# Nanobody design against a SET domain-containing protein from Planctomycetia

A lysine on a surface loop marks this site on a SET domain-containing protein from Planctomycetia. It lies among aromatic and acidic residues, facing the long CDR3 of a 126-residue nanobody.

Target sequence: MWGFFVSEPGRGRLEPGGSNRMGTNQPDLIVRKVRGMGRGVFAGRAFRKGEVIEVCPVVRIEPTPTGSLGSLDHYVFKWGTNGSLAVALGYGSLYNHSAVANARFSPRLAKDDIVFRASRDIAAGEQILIDYEWTEDDYAAFRSPAK

Starting nanobody: QVQLVESGGGLVQAGGSLRLSCAVSGRTFSINIAGWFRQAPGKEREFVAGIAWNGDKTYVADSAKGRFTISRDNAKNSVYLQMDSLKPEDTALYYCAAEFGKGGSFRVRSDYYNYWGQGTQVTVSS

The predicted pose of the binder on its target:
Amino acid sequence: MWGFFVSEPGRGRLEPGGSNRMGTNQPDLIVRKVRGMGRGVFAGRAFRKGEVIEVCPVVRIEPTPTGSLGSLDHYVFKWGTNGSLAVALGYGSLYNHSAVANARFSPRLAKDDIVFRASRDIAAGEQILIDYEWTEDDYAAFRSPAK
Amino acid sequence: QVQLVESGGGLVQAGGSLRLSCAVSGRTFSINIAGWFRQAPGKEREFVAGIAWNGDKTYVADSAKGRFTISRDNAKNSVYLQMDSLKPEDTALYYCAAEFGKGGSFRVRSDYYNYWGQGTQVTVSS
Repeated sequence: MWGFFVSEPGRGRLEPGGSNRMGTNQPDLIVRKVRGMGRGVFAGRAFRKGEVIEVCPVVRIEPTPTGSLGSLDHYVFKWGTNGSLAVALGYGSLYNHSAVANARFSPRLAKDDIVFRASRDIAAGEQILIDYEWTEDDYAAFRSPAK
Repeated sequence: QVQLVESGGGLVQAGGSLRLSCAVSGRTFSINIAGWFRQAPGKEREFVAGIAWNGDKTYVADSAKGRFTISRDNAKNSVYLQMDSLKPEDTALYYCAAEFGKGGSFRVRSDYYNYWGQGTQVTVSS
């Protein structure tokens, strides 16, 4: 069946290969403008508490001796304990902040990525929000779970 | 860029109080953590307190815990250090500092902070 295209609204049947878009017409994550917050990431489907939303590879940035990364200042994550920073690929650097966030982010230093996971049920159409201001407990659990 | 200007330093007697202010201007939306460092003569610069720019979390160093309180006023883009029960050992040049970068614990090393003020002197007489 690899030669068949599954017809979908607005598309012909001309493309060979690939099954289709994994059986969905809407991406799981949608970028939209948010008044007063720039762009934000919205759920294109429901996510259950504990579900992985996205695993984002990072690009590491060595710390500069002083000063700004320009526009990137707002989009970076702290990376390890040596002053490095990272930009998350995918949608990882676009999630907005809330003190009552519905998702959590978890850096995996050895894998050079960040896992974004629902911390409660998220309905389709909801904005996905993270807490930019991690507690020491969250970071320590990833680095030294025995402590 | 981000600019930080401290004020509120001065001479105060032991047991007294003082409030330091740090006015923050420029691209303030990029700041994640703001804090205070101090440096006494002949000593290394040390972390005093930090506050999340976009949340309510704070961290105060053990030497100041219970005596100092850090706060912010988002409408004025300002960070404050309320210093109570001052001791002569608190005599130092106090610096406001800020870092960008989401996540992680409050960092106590000065070389992790991207922006610095000029400092304000606090002198506590016995």

That lysine is the target's K78. Numbering runs sequentially along each chain, not by an antibody scheme, and all mutations are in the binder. Every structure and effect described here comes from computational modelling of the interface, and none is measured. The starting design serves as the first lead.

## 1. G104→N and Y115→N

In CDR3, G104 grazes target K78 and W134, while Y115 rests on target S68 and hydrogen-bonds to D73. Predicted binding is weaker with this pair. N104 reaches target W134 and T135, but N115 only brushes D73, so losing the tyrosine's reach may outweigh the gain.

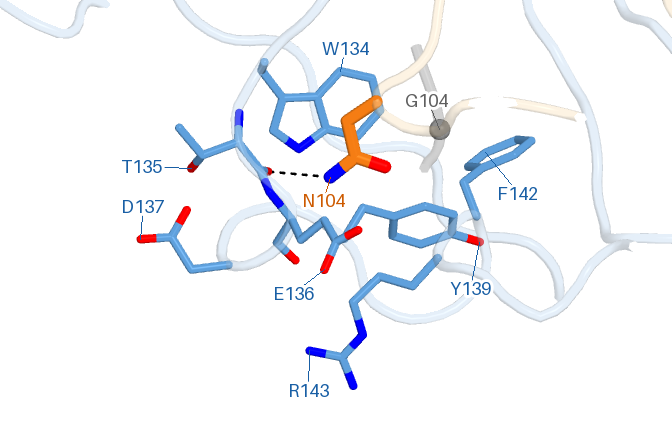
G104→N beside target W134 and T135, with the old side chain gray, the new one orange and target residues blue. Dashes in these pictures mark polar contacts in a single prediction; some don't hold up in repeat predictions, and the text doesn't count them.

## 2. G55→E and F100→N

G55 in CDR2 skims target E133, and F100 in CDR3 lies against target L69, D73 and V76. Predicted affinity decreases sharply, and the model finds no reliable binding arrangement. Repulsion between the new glutamate and target E133 is plausible, but the mutations cannot be separated.

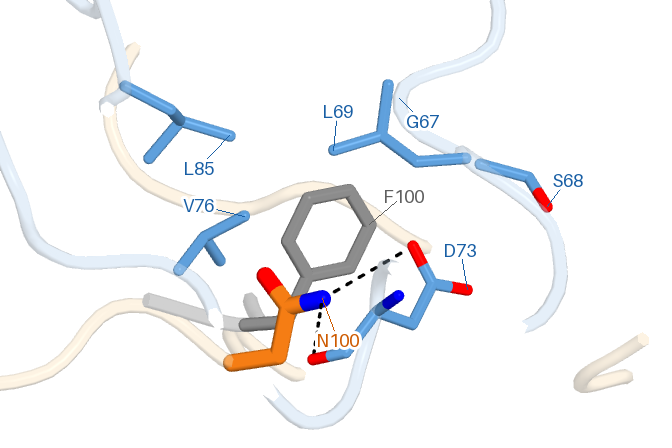
F100→N near target L69, D73 and V76.

## 3. N32→S and Y115→R

N32 in CDR1 lightly touches target K78, Y132 and E133, and Y115 contacts target S68 and D73. The pair is predicted to impair binding. S32 hydrogen-bonds to target K78 and R115 to the target's G67 backbone. These bonds may not repay the lost one to D73, or binder F100's lost contacts with target L69 and V76.

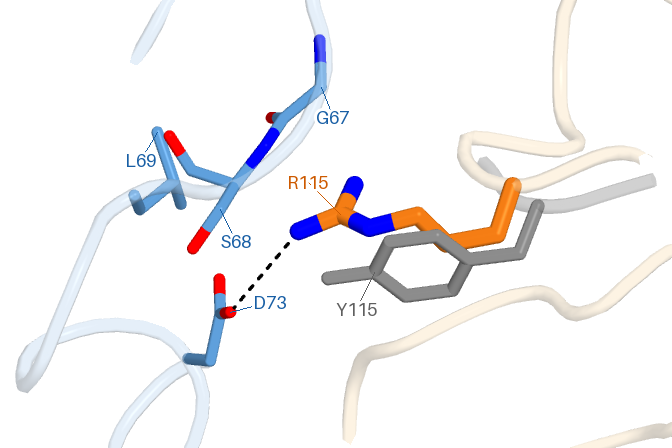
Y115→R near target G67, S68 and D73.

## 4. A52→G and N114→R

A52 in CDR2 sits against target E133, and N114 in CDR3 just reaches target G67. Predicted binding is stronger, and this candidate becomes the current lead.

The binder repositions, with G52 only grazing target E133. R114 lies along target P65, T66, G67 and L85, hydrogen-bonds to the G67 backbone and forms a salt bridge with D73. A long chain with a charged tip suits this mix of nonpolar surface and acid, making arginine the likelier contributor, though neither mutation is tested alone.

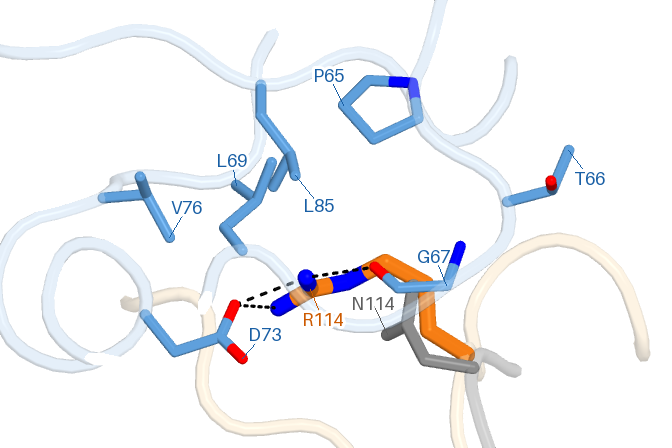
N114→R among target P65, T66, G67, D73 and L85.

## 5. N32→K and G104→Y

In the current lead, N32 leans on target Y132, and G104 skims target K78 and D138. Predicted affinity decreases greatly. K32 keeps the Y132 contact and Y104 meets target K78, but the binder moves and its F106 leaves target T81. Replacing a flexible glycine may disturb CDR3.

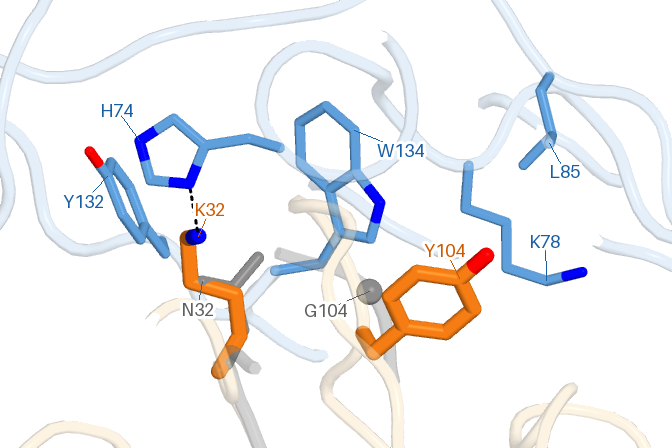
G104→Y and N32→K near target K78 and Y132, with the old binder overlaid on the new pose.

## 6. G104→S and Y115→S

G104 has little direct contact, whereas Y115 now hydrogen-bonds to target S68 and D73. Predicted binding is much weaker. In an altered pose, the S104 backbone bonds to target K78, but S115 makes no lasting contact and binder W53 leaves target H97. Serine is probably too short to stand in for the tyrosine.

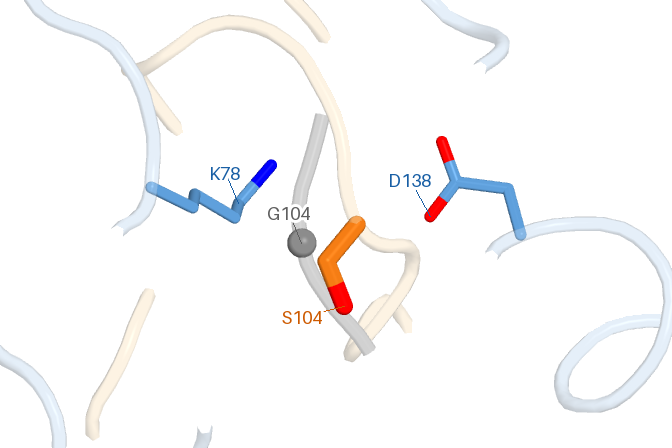
G104→S near target K78 and D138.

## 7. W53→N and G101→D

W53 in CDR2 contacts and hydrogen-bonds to target H97 and E133. G101 in CDR3 brushes target V76, K78 and L85. This candidate is predicted to impair binding severely. Yet N53 keeps the same partners, and D101 gains a salt bridge with target K78. Binder N32 and F106 lose their hold on target Y132 and T81, but the contacts do not explain so large a drop.

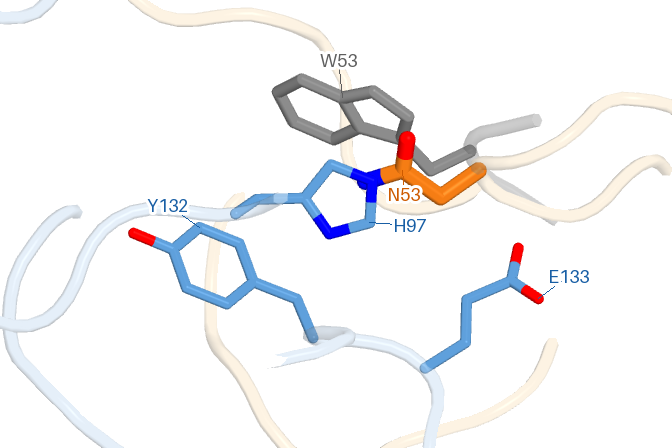
W53→N beside target H97, Y132 and E133.

## 8. G55→S

G55 has no persistent target contact in the current lead. With serine there, predicted affinity decreases steeply. S55 only grazes target E133, while the binder shifts, separating its W53 from target H97 and its N32 from target Y132. In this version of CDR2, serine seems to disturb neighbouring contacts without adding a bond of its own.

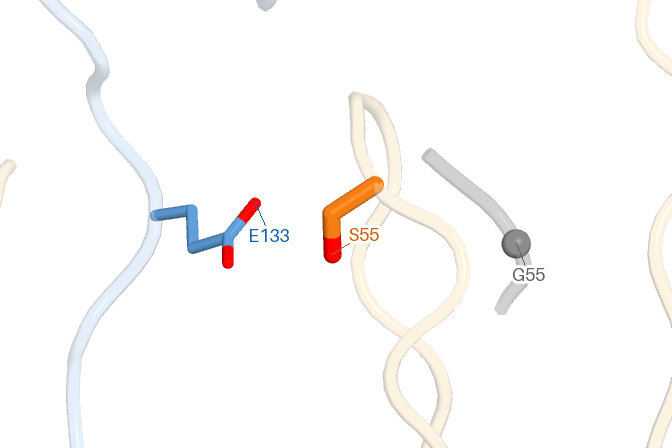
G55→S near target E133, with the old binder overlaid on the new pose.

## 9. N32→L and R114→I

N32 rests on target Y132, and R114 spans the target's P65–G67 loop, L85 and D73. Predicted binding is far weaker. The binder reorients, leaving L32 without a regular partner and I114 against target G83. Isoleucine can form neither the salt bridge nor a side-chain hydrogen bond, which probably accounts for part of the loss.

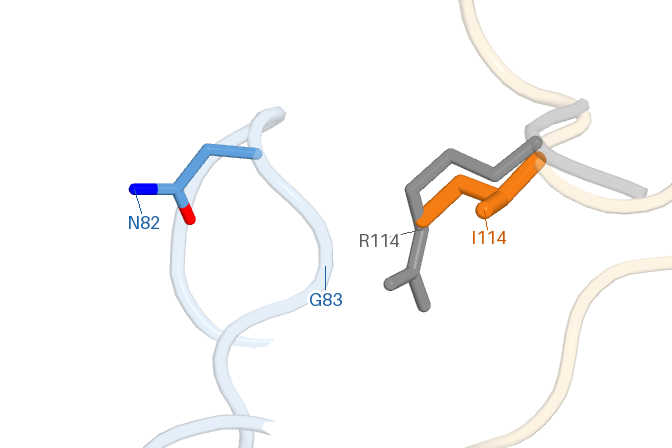
R114→I near target N82 and G83, with the old binder overlaid on the new pose.

## 10. G103→L

G103 in CDR3 hydrogen-bonds to target Y132, backbone to backbone. Leucine here is predicted to impair binding heavily. It contacts target F77 and K78, but the binder is displaced, the Y132 bond disappears, and binder K102 loses its backbone pairing with K78. Such close main-chain pairing apparently leaves no room for a bulky side chain.

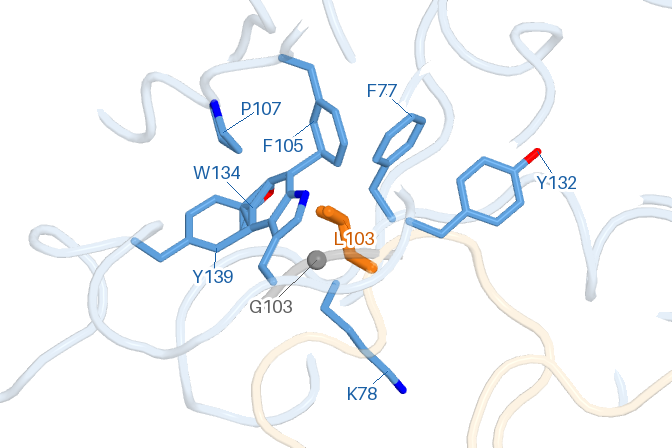
G103→L among target F77, K78 and Y132.

## 11. N54→R

N54 in CDR2 hydrogen-bonds to target H97, touches target A99 and bonds to E133 through its backbone. Predicted affinity increases, making this candidate the current lead. R54 keeps the backbone bond and lies against target H97 and Y132, although binder W53 gives up H97. Arginine's flat, positive end may suit these rings and the acidic E133 nearby.

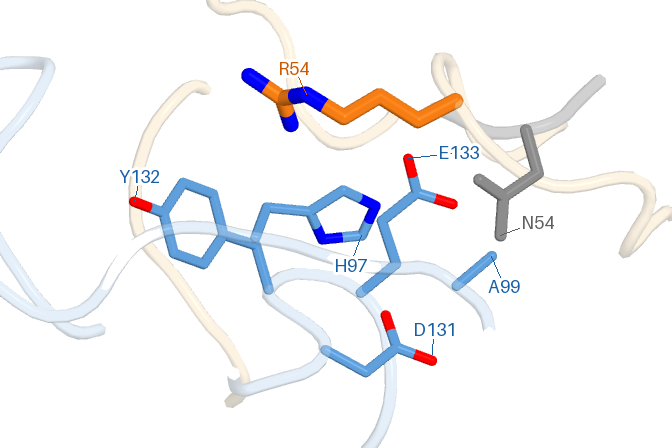
N54→R beside target H97, Y132 and E133.

## 12. E99→K and S105→K

In CDR3, E99 forms a salt bridge with target K78, and S105 skims target D137. Predicted binding is much weaker, and no credible complex emerges. Reversing the charge that faces K78 is a likely cause, though the second lysine may contribute.

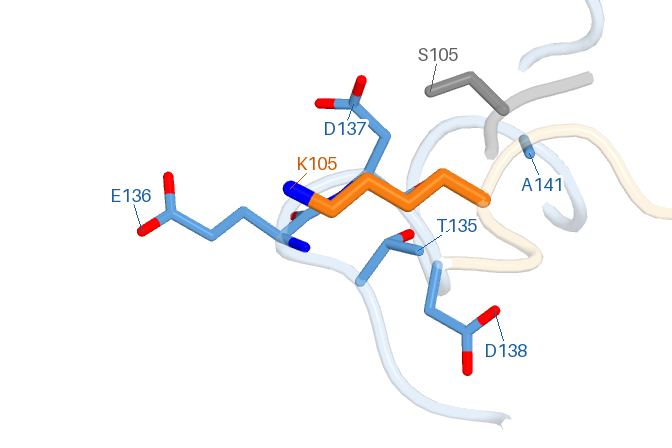
S105→K near target T135, D137 and D138, with the variant overlaid on the earlier design's pose.

## 13. G55→S and F100→S

The G55 backbone now bonds to target E133, and F100 has only target D73 to rest against. Together the mutations are predicted to improve binding, and both carry forward into the current lead.

S55 hydrogen-bonds to target E133, S100 lightly touches target D73 and V76, and binder R114 regains target P65 and T66. G55→S alone lowered predicted affinity in candidate 8, so its effect seems to depend on context, perhaps on R54 or on the space freed at position 100.

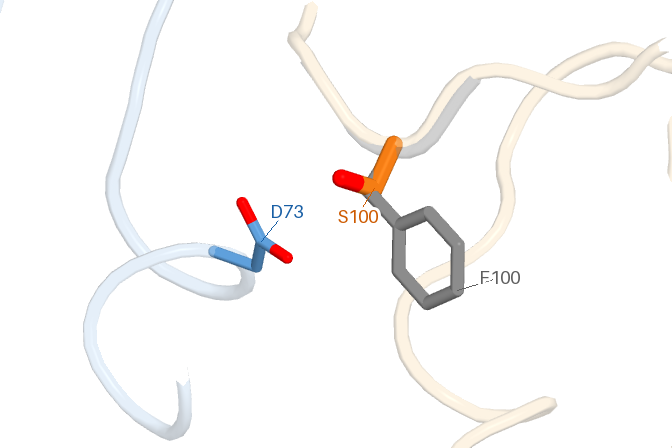
F100→S near target D73.

## 14. V108→W

V108 in CDR3 sits against target F142 and R143. Predicted binding is essentially unchanged, so the current lead keeps valine. W108 retains target F142 and exchanges R143 for A141 and P145. This patch appears to accept a larger hydrophobic group without rewarding it.

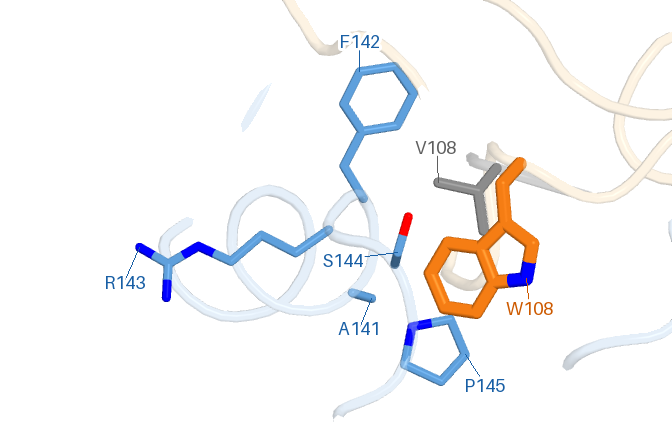
V108→W beside target A141, F142, R143 and P145.

## 15. K57→Q and E99→V

K57 in CDR2 forms a salt bridge with target D138, as E99 does with target K78. Predicted affinity decreases drastically, and the model cannot place the binder with confidence. Neutral replacements can form neither ion pair, which probably explains the result, although the share of each is unknown.

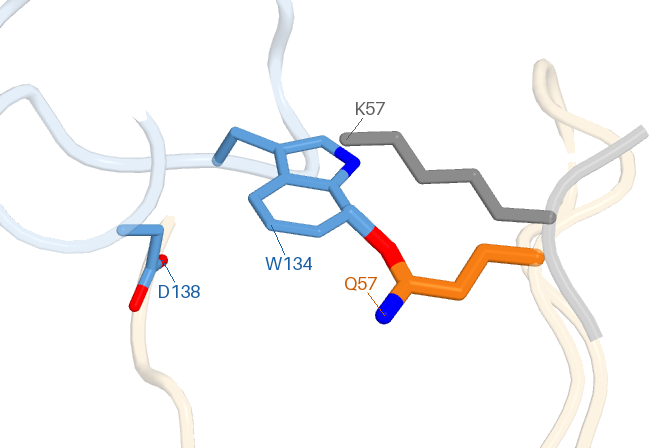
K57→Q near target W134 and D138.

## 16. S100→I and R114→N

S100 brushes target D73 and V76, while R114 holds the target's P65–G67 loop, L85 and D73. Predicted binding is weaker. In a shifted pose, I100 fits against target L69, D73, V76 and L85, but N114 keeps only G67. The added hydrophobic contact seems not to make up for the arginine's reach and charge.

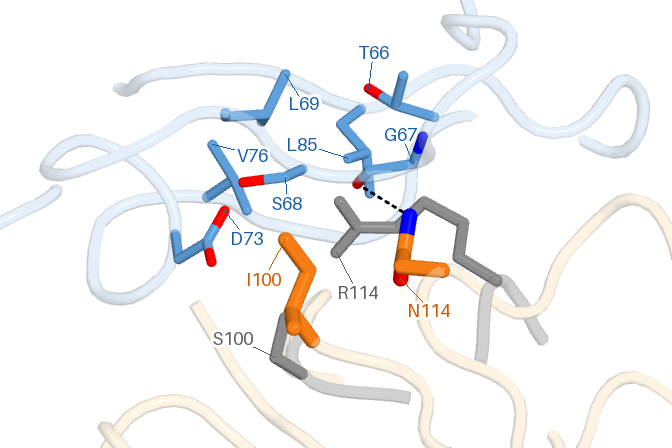
R114→N and S100→I among target G67, L69, D73, V76 and L85.

## 17. R27→Y and G104→R

R27 in CDR1 touches target G70, and the G104 backbone bonds to target T135. The pair is predicted to impair binding. Y27 finds no stable partner, while R104 contacts target E133 and bonds to D138 through its backbone. Binder F47 and V108 both leave target F142, perhaps because a side chain at 104 reshapes CDR3.

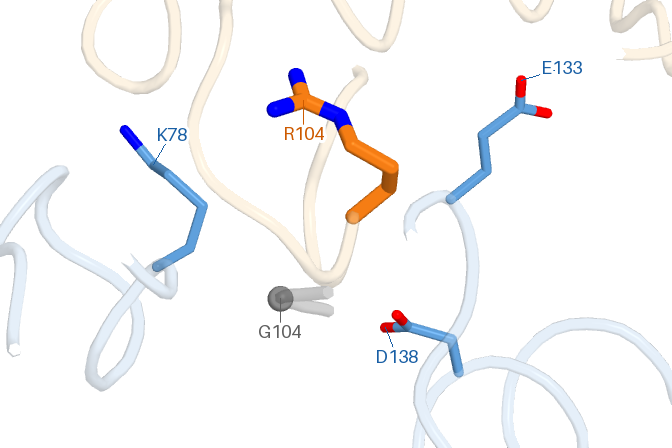
G104→R near target K78, E133 and D138.

## 18. R54→Y and Y112→Q

R54 rests on target H97 and now forms a salt bridge with E133. Y112 in CDR3 lies against target K78 and bonds to it through its backbone. Predicted binding is far weaker. Y54 keeps H97 but cannot pair charges with E133. Q112 adds hydrogen bonds to target K78 and the T81 backbone, while binder E99 loses its bridge to K78. The new bonds probably cannot replace the lost ion pairs.

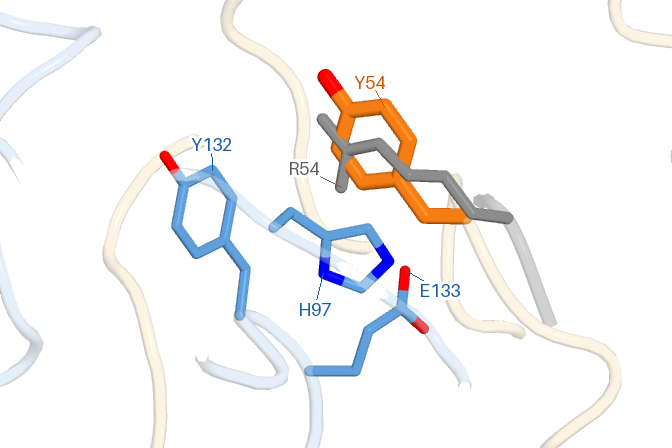
R54→Y beside target H97, Y132 and E133.

## The final design

The best design overall is candidate 13, which carries A52→G, N54→R, G55→S, F100→S and N114→R. Its predicted binding is far stronger than that of the starting nanobody, and its interface is modelled with confidence.

Final nanobody: QVQLVESGGGLVQAGGSLRLSCAVSGRTFSINIAGWFRQAPGKEREFVAGIGWRSDKTYVADSAKGRFTISRDNAKNSVYLQMDSLKPEDTALYYCAAESGKGGSFRVRSDYYRYWGQGTQVTVSS

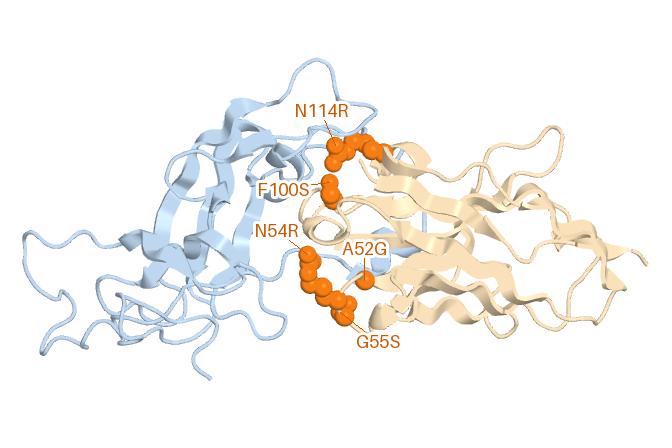
The final complex, with the target pale blue, the binder pale orange and side chains that differ from the start shown as orange spheres.

## What this target wants from a binder

The predictions favor a CDR3 whose backbone pairs closely with the target, binder K102 with target V76 and K78, and binder G103 with target Y132. Charged side chains surround this core. Binder E99 supplies an acid for target K78, while binder R54, K57 and R114 supply long, positive side chains for target E133, D138 and D73. Both arginines also lie against uncharged surface.

At the edges, the models favor tyrosine at binder position 115, reaching target S68 and D73, and hydrophobic cover for target F142, where valine or tryptophan serves at binder position 108. Serines at binder positions 55 and 100 are favored as a pair alongside R54, and should not be assumed to help separately.

The predictions argue against bulk at binder G103 and against removing the charges above. Every candidate that replaces binder N32, G104 or Y115 also has lower predicted affinity, although those mutations always come with a second one. An added contact, even a salt bridge to target K78, is not enough to expect stronger binding when existing contacts are lost.